Interviewer: Which surface of the target does this binder cover?

Designer: The target is a CRISPR-associated autoregulator of the DevR family, from Clostridiaceae. Two helices of the minibinder cover a patch formed by the target's N-terminal loop, its C-terminal helix, and nearby strands and loops. All structures and outcomes here come from a prediction model, not from measurement, and real binding may differ.

Interviewer: This is the target sequence: MKILNENRFLNMAYFIEIIEGRLNGSSEQVETNRKTGFDNVSYVKKISGGRGIVSAPCQKFNIKRFMESNGLEISKKIKNGKKISISALPHKYVDEDIFGFMRADKDELTEEQYEKLDELEKKTLKKDGKKWVRNITKKRKSRFMMSPLVCTDYGKINLEWNIASTTGDSMPYCVETYSGIFEGISNLDINNISNFTVSNNEAEFRDYSDAEVNNKIVNEKELKISNKIKLDRIETCLRGLQYLSIQGNQNNHLTDTTPKFIILAEYSWGNNVFQGIIKKGGVDIQALAESLEDNDRFRISDIWIGVSRRIDNEKYKTLKEKLENEFNGMEYIHLGTVKQAFDGYLEYLKYSLDFEK

And this is the starting binder: MSEKKLRETMEVVIAIIRETAKLGLDDEKARILLRPLMRRVMVKFDISKEEAKEAVRRAREEVKATATETEDHLFEIALSVL

Backbone model:
Amino acid sequence: MKILNENRFLNMAYFIEIIEGRLNGSSEQVETNRKTGFDNVSYVKKISGGRGIVSAPCQKFNIKRFMESNGLEISKKIKNGKKISISALPHKYVDEDIFGFMRADKDELTEEQYEKLDELEKKTLKKDGKKWVRNITKKRKSRFMMSPLVCTDYGKINLEWNIASTTGDSMPYCVETYSGIFEGISNLDINNISNFTVSNNEAEFRDYSDAEVNNKIVNEKELKISNKIKLDRIETCLRGLQYLSIQGNQNNHLTDTTPKFIILAEYSWGNNVFQGIIKKGGVDIQALAESLEDNDRFRISDIWIGVSRRIDNEKYKTLKEKLENEFNGMEYIHLGTVKQAFDGYLEYLKYSLDFEK
Amino acid sequence: MSEKKLRETMEVVIAIIRETAKLGLDDEKARILLRPLMRRVMVKFDISKEEAKEAVRRAREEVKATATETEDHLFEIALSVL
Repeated sequence: MKILNENRFLNMAYFIEIIEGRLNGSSEQVETNRKTGFDNVSYVKKISGGRGIVSAPCQKFNIKRFMESNGLEISKKIKNGKKISISALPHKYVDEDIFGFMRADKDELTEEQYEKLDELEKKTLKKDGKKWVRNITKKRKSRFMMSPLVCTDYGKINLEWNIASTTGDSMPYCVETYSGIFEGISNLDINNISNFTVSNNEAEFRDYSDAEVNNKIVNEKELKISNKIKLDRIETCLRGLQYLSIQGNQNNHLTDTTPKFIILAEYSWGNNVFQGIIKKGGVDIQALAESLEDNDRFRISDIWIGVSRRIDNEKYKTLKEKLENEFNGMEYIHLGTVKQAFDGYLEYLKYSLDFEK
Repeated sequence: MSEKKLRETMEVVIAIIRETAKLGLDDEKARILLRPLMRRVMVKFDISKEEAKEAVRRAREEVKATATETEDHLFEIALSVL
């Protein structure tokens, strides 16, 4: 008998603090403004209204690098002659498991397989030599949905003049830097991580054909990943967020991009319950309290809240005092450091996964 | 709450207690685990705290003759976190 089978959506909200960071990896040439004679600076990834962002793909790329550095396998593009393809092996590759993928592919049938199809399905195929083929898409929906990290303050974009170092002439260029609190939210679908369905119409990995070049997976129709591996994947992914390092083109700028505030709680409904709790002044405690009260009927875990001392001293004292005044004495709300919040949630996850059987 | 729902709730509670007992947790860790698990039971069956407490009490009585000391203690913890 299954003990528990409801949905488990880990909801998180967090902020990082950026000091003069260059948050994208694009190289942009400086344009001269014809009206002023000064070089223009292109605002890459700028949201309307002058706010800086760190894209979700950028965050996920750096989380994947963390997971790889901790011994998990990250998918690589597969080259077969001139063709480059996505591996589509989420049981093997943690990034394909957690972040999903989309792969254009071919369904190839022998004459015998083709003759067994009904007439409508036969019309979807073209004969190619001795085989019948059709184009298909293999895909897996991401289990980890992340917002961009968005600067809470407008106008925090600075211009910096630099000189490219060469063996001959110096060449000035201009870059954009960002300062301020960047907030984000995310949602992790616990139940569907390391859970792979097998269906021709909804295949999340390939197990019916040898169409993948260099594919090592063969007929694993009922791939069951142990809760130990599932937990390791989830933990390493969450540690990738805890230790988020956005290192793009930051040769001249060093900044700590790890979360300075985190809240973690599981909900049985798929809403992003913590959207809007982090604003210009930092964490809006009344908005947080409202969200917790409004969504209490769906909450299926305790609540872990972490604050780092590695922010402005006045901001730290104010935030910690407000959290303690609002939530002290509530046994299901665990206040601590950012590390303590991740540790507490992950310990709960470790024990609670065995009730999903 | 109907008798069918009560019986199903009791069966899930008994299973939770037995699996929790295998973990060998101290009381603090058991409370941290059982509090959310009891909430998940309430969500699963769409029942109130009072209905969940009733299910836990009846489950405790039903297995009284076979429950270990650890399991019986975990029933107490489950009631206390509700």

Each variant is built on the best design so far, the template, and compared with it. What does A15V do?

Designer: Ala15, in the binder's first helix, rests against the target's Ile3. The change is computed to be neutral, so the template stays. Valine also reaches the target's Met1, but touching a probably mobile chain end may be worth little.

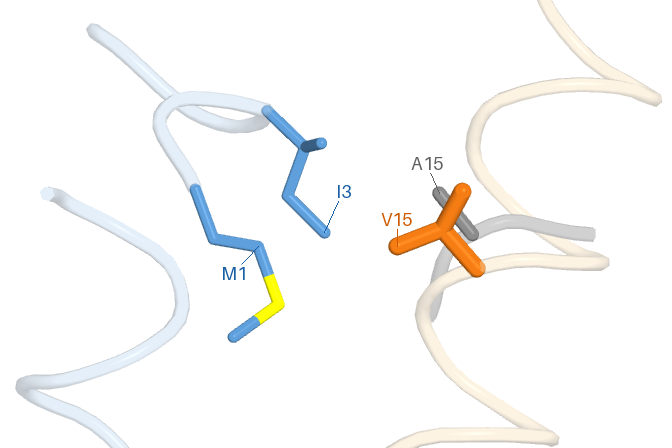
A15V beside the target's Met1 and Ile3, with the old side chain gray, the new one orange and target residues blue. Each close-up shows one of several predicted models, with close polar atoms joined by dashes; only those that persist from model to model count as bonds in the text.

Interviewer: What about E19K together with V43L?

Designer: Glu19, in the first helix, lies against the target's Ile3 and Phe355. Val43, in the second, only grazes the target's Ser268, Arg297 and Ile300. This variant is expected to be a stronger binder and becomes the template. Lys19 contacts the target's Asp354 and Phe355 and hydrogen bonds to the Asp354 backbone, while Leu43 stays marginal. A positive charge may suit that acidic stretch, and leucine generally favors helices more than valine does, but neither change can be credited alone.

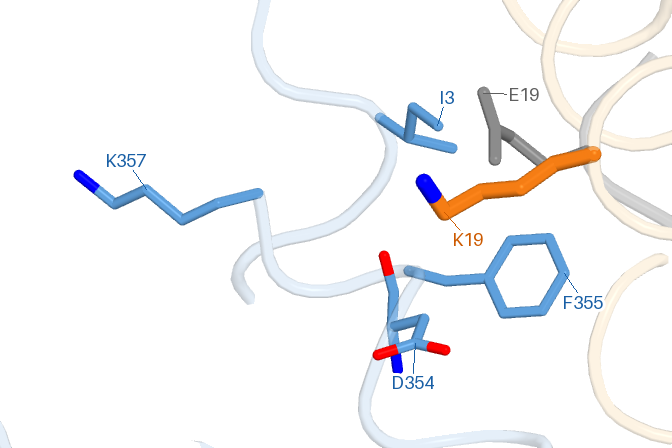
E19K with the target's Ile3, Asp354, Phe355 and Lys357.

Interviewer: And K19E with E28K?

Designer: This removes the lysine that bonds to the target's Asp354 backbone, and replaces Glu28, a second-helix residue with no lasting target contact. The pair is computed to make no real difference, and the template keeps Lys19. Glu19 touches only the target's Phe355, and Lys28 finds no steady partner. So the lysine's hydrogen bond may be dispensable, unless E28K offsets its loss.

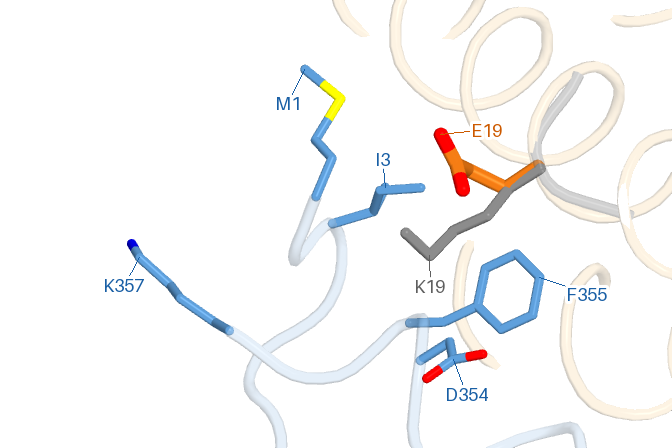
K19E with the target's Met1, Ile3, Asp354, Phe355 and Lys357.

Interviewer: How does P36G fare?

Designer: Pro36 sits within the binder's second helix, against the target's Ser301 and Tyr348. Glycine there is computed to be favorable, and it is carried forward. It only brushes those residues and Ile300, but the binder's Ile32 now reaches the target's Tyr348. Removing the proline ring probably lets the helix settle closer, and may also relieve backbone strain.

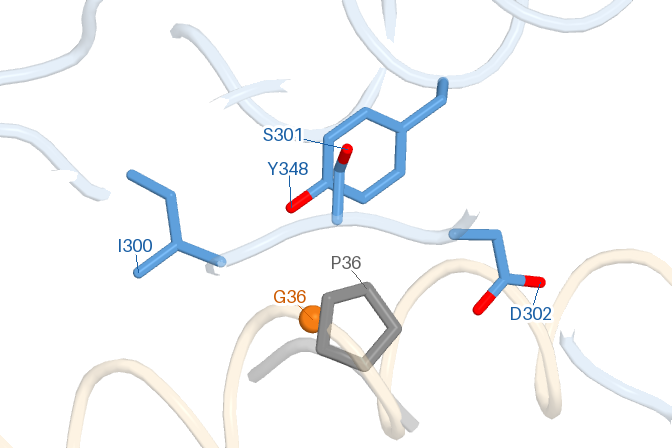
P36G with the target's Ile300, Ser301, Asp302 and Tyr348.

Interviewer: What happens with K29H?

Designer: Lys29, in the second helix, forms a salt bridge with the target's Glu347. The variant is expected to bind about as well as the template, which stays. Histidine hydrogen bonds to Glu347 and touches the target's Tyr351, while the binder's Leu23 loses that tyrosine and Lys19 shifts its backbone bonding toward the target's tail. One polar contact seems to substitute for another.

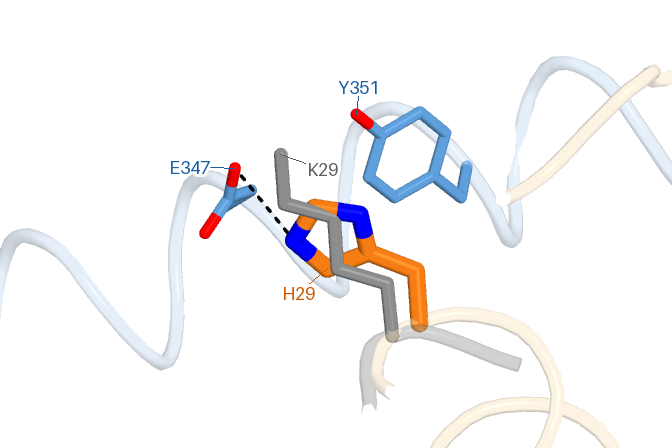
K29H with the target's Glu347 and Tyr351.

Interviewer: And L37F?

Designer: The binder's Leu37 leans on the target's Phe355. This change is computed to be neutral and is not kept. The ring adds the target's Leu4 and Ser352, but contacts elsewhere go, including those of the binder's Ile32 with Tyr348 and Lys19 with Asp354. The gains and losses may cancel.

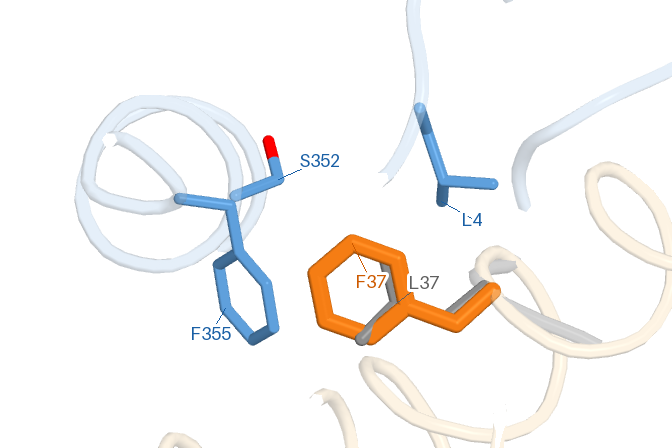
L37F with the target's Leu4, Ser352 and Phe355.

Interviewer: What comes of K29Q plus K44E?

Designer: Lys29 pairs with the target's Glu347, and Lys44, further along the second helix, skims the target's Ile3, Leu4 and Asn5. Expected binding is essentially unchanged, so both lysines stay. Gln29 hydrogen bonds to Glu347 and touches Tyr351, and Glu44 rests on Leu4. As with histidine, this suggests position 29 can do without a full charge.

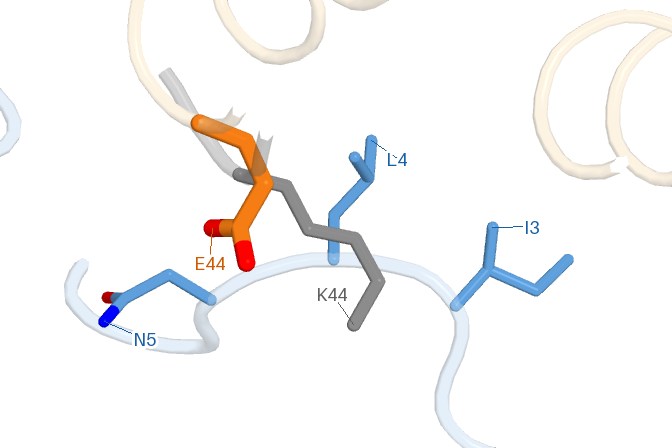
K44E with the target's Ile3, Leu4 and Asn5.

Interviewer: What about V12Y?

Designer: Val12, in the first helix, is only just in reach of the target's Ile3 and Leu4. The variant is expected to be neither stronger nor weaker, and the template holds. Tyrosine makes fuller contact with both, while the binder's Leu23 loses the target's Tyr351. As with A15V, extra bulk against this loop appears to add little.

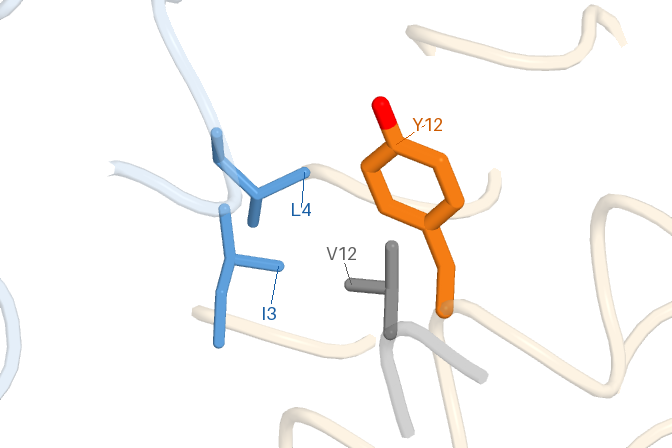
V12Y with the target's Ile3 and Leu4.

Interviewer: How does G36V turn out?

Designer: The binder's Gly36 lies lightly against the target's Ile300, Ser301 and Tyr348. With valine, the variant is expected to be a much weaker binder, so glycine stays. Val36 contacts Ser301 and Tyr348, but the binder's Ile32 loses the target's Trp304 and Tyr348, and its Arg35 no longer lies against Asp302. The branched side chain probably props the helix away. Glycine's advantage over both proline and valine suggests there is very little room.

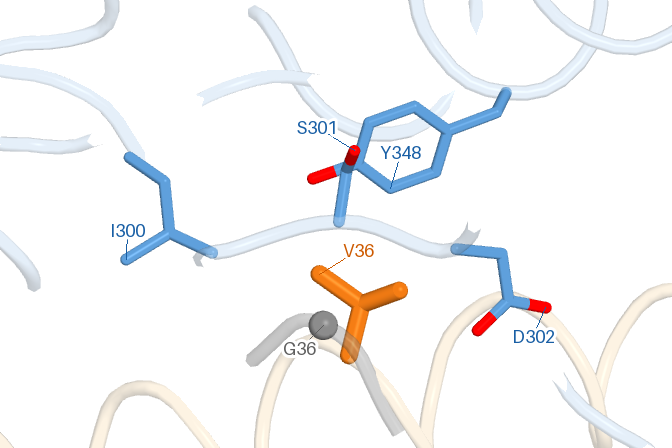
G36V with the target's Ile300, Ser301, Asp302 and Tyr348.

Interviewer: And I16W?

Designer: Ile16, in the first helix, nestles among the target's Ile3, Leu4 and Phe355. The change is computed to be neutral and is left behind. Tryptophan retains only Phe355. The binder's Arg40 loses Leu4 and its salt bridge to the target's Glu356, but gains a hydrogen bond to the Phe355 backbone. This corner seems able to rearrange around a large ring.

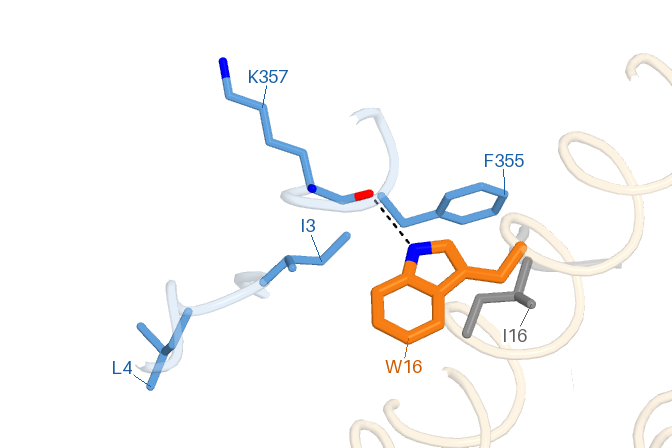
I16W with the target's Ile3, Leu4, Phe355 and Lys357.

Interviewer: What does I16L do?

Designer: It replaces the same isoleucine, between the target's Ile3, Leu4 and Phe355. Again the computed effect is negligible, and Ile16 stays. Leucine keeps the same partners, plausibly because it is so similar in size and hydrophobicity.

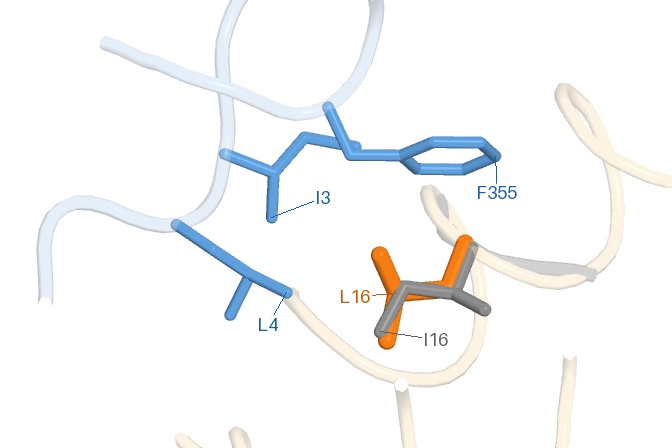
I16L with the target's Ile3, Leu4 and Phe355.

Interviewer: What about L33F with R40L?

Designer: Both are in the second helix. Leu33 sits among the target's Tyr348, Tyr351, Ser352 and Phe355. Arg40 lies along the target's Leu4, Glu6 and Ile300 and forms salt bridges with Glu6 and Glu356, despite the nearby positive charge of Arg8. The pair is computed to be strongly unfavorable and is dropped. Phe33 loses Tyr348, and Leu40 keeps the nonpolar contacts but cannot form salt bridges. A poorly fitting ring, the lost charge pairing, or both could be responsible.

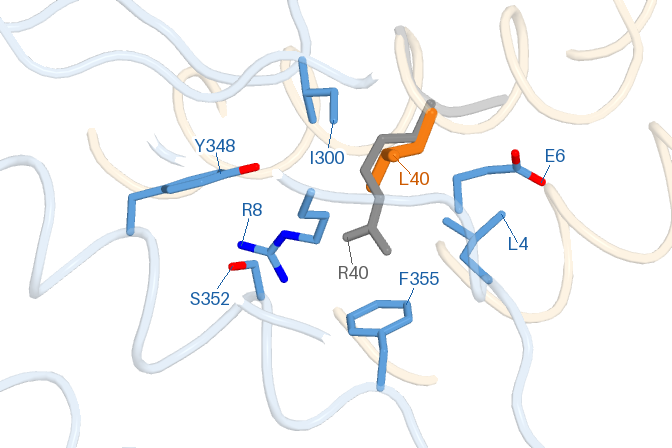
R40L with the target's Leu4, Glu6, Arg8, Ile300, Tyr348, Ser352 and Phe355.

Interviewer: And T20A with L23F?

Designer: In the first helix, Thr20 just grazes the target's Phe355, while Leu23 rests on Tyr351 and Phe355. Binding is expected to stay about level, so neither change is adopted. Ala20 remains marginal, and Phe23 keeps the leucine's partners and adds the target's Asp354. This edge probably has room for a ring without needing one.

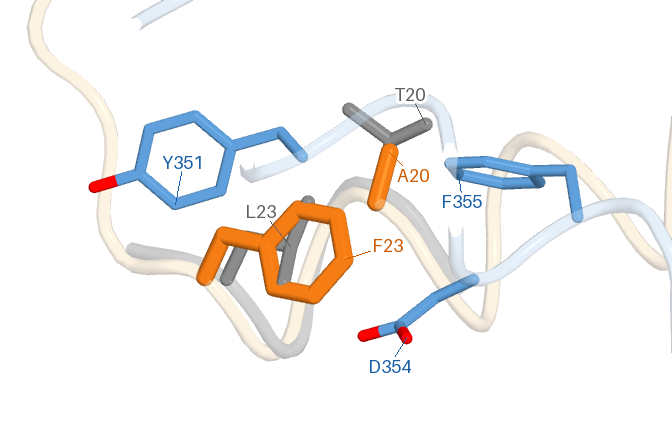
L23F and T20A with the target's Tyr351, Asp354 and Phe355.

Interviewer: How does K19R fare?

Designer: The binder's Lys19 touches the target's Asp354 and Phe355 and bonds to the Asp354 backbone. Arginine is computed to be an even swap, and lysine stays. Arg19 contacts the target's Ile3 and Phe355 and hydrogen bonds to the backbones of Asp354 and Lys357. Such bonds to a likely flexible tail may contribute little.

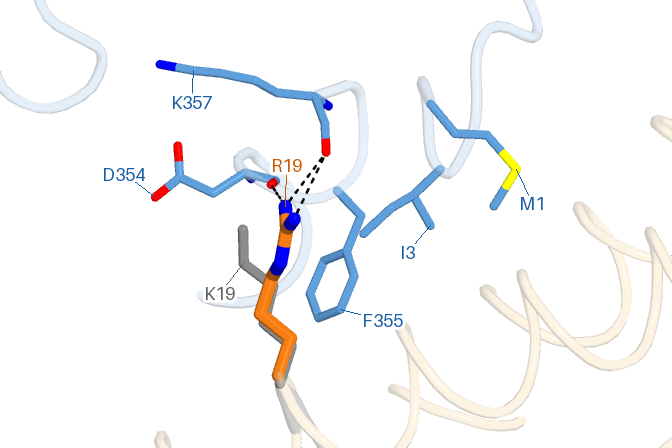
K19R with the target's Met1, Ile3, Asp354, Phe355 and Lys357.

Interviewer: Which design is best overall?

Designer: The one carrying E19K, V43L and P36G. It is expected to be a much stronger binder than the start, and its interface is predicted with confidence. Its sequence is: MSEKKLRETMEVVIAIIRKTAKLGLDDEKARILLRGLMRRVMLKFDISKEEAKEAVRRAREEVKATATETEDHLFEIALSVL

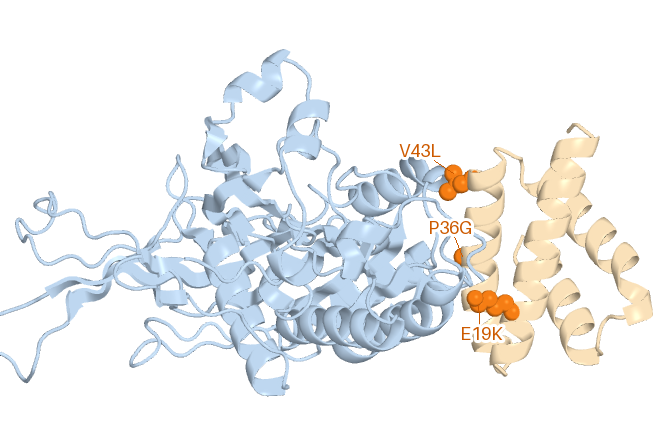
The final complex, with the target pale blue, the binder pale orange and side chains that differ from the start as orange spheres.

Interviewer: So what does this target want from a binder?

Designer: The predictions favor a closely seated second helix, with glycine at binder position 36 and aliphatic Ile32 and Leu33 against the target's aromatic surface of Trp304, Tyr348, Tyr351 and Phe355. Hydrophobic residues at binder positions 16, 23 and 37 surround Phe355 and tolerate larger rings.

Around that core, the modelled binder pairs Arg40 with the target's Glu6 and Glu356, Arg35 with Asp302 and Glu331, Arg31 with Glu331, and Arg39 with Asp296, though none of these arginines is tested alone. Several polar residues serve at binder position 29. Lys19 and Leu43 are favored as a pair, with no clear need for the positive charge.

The predictions argue against valine or proline at 36 and against combining L33F with R40L, and they give no reward for added bulk against the target's N-terminal loop.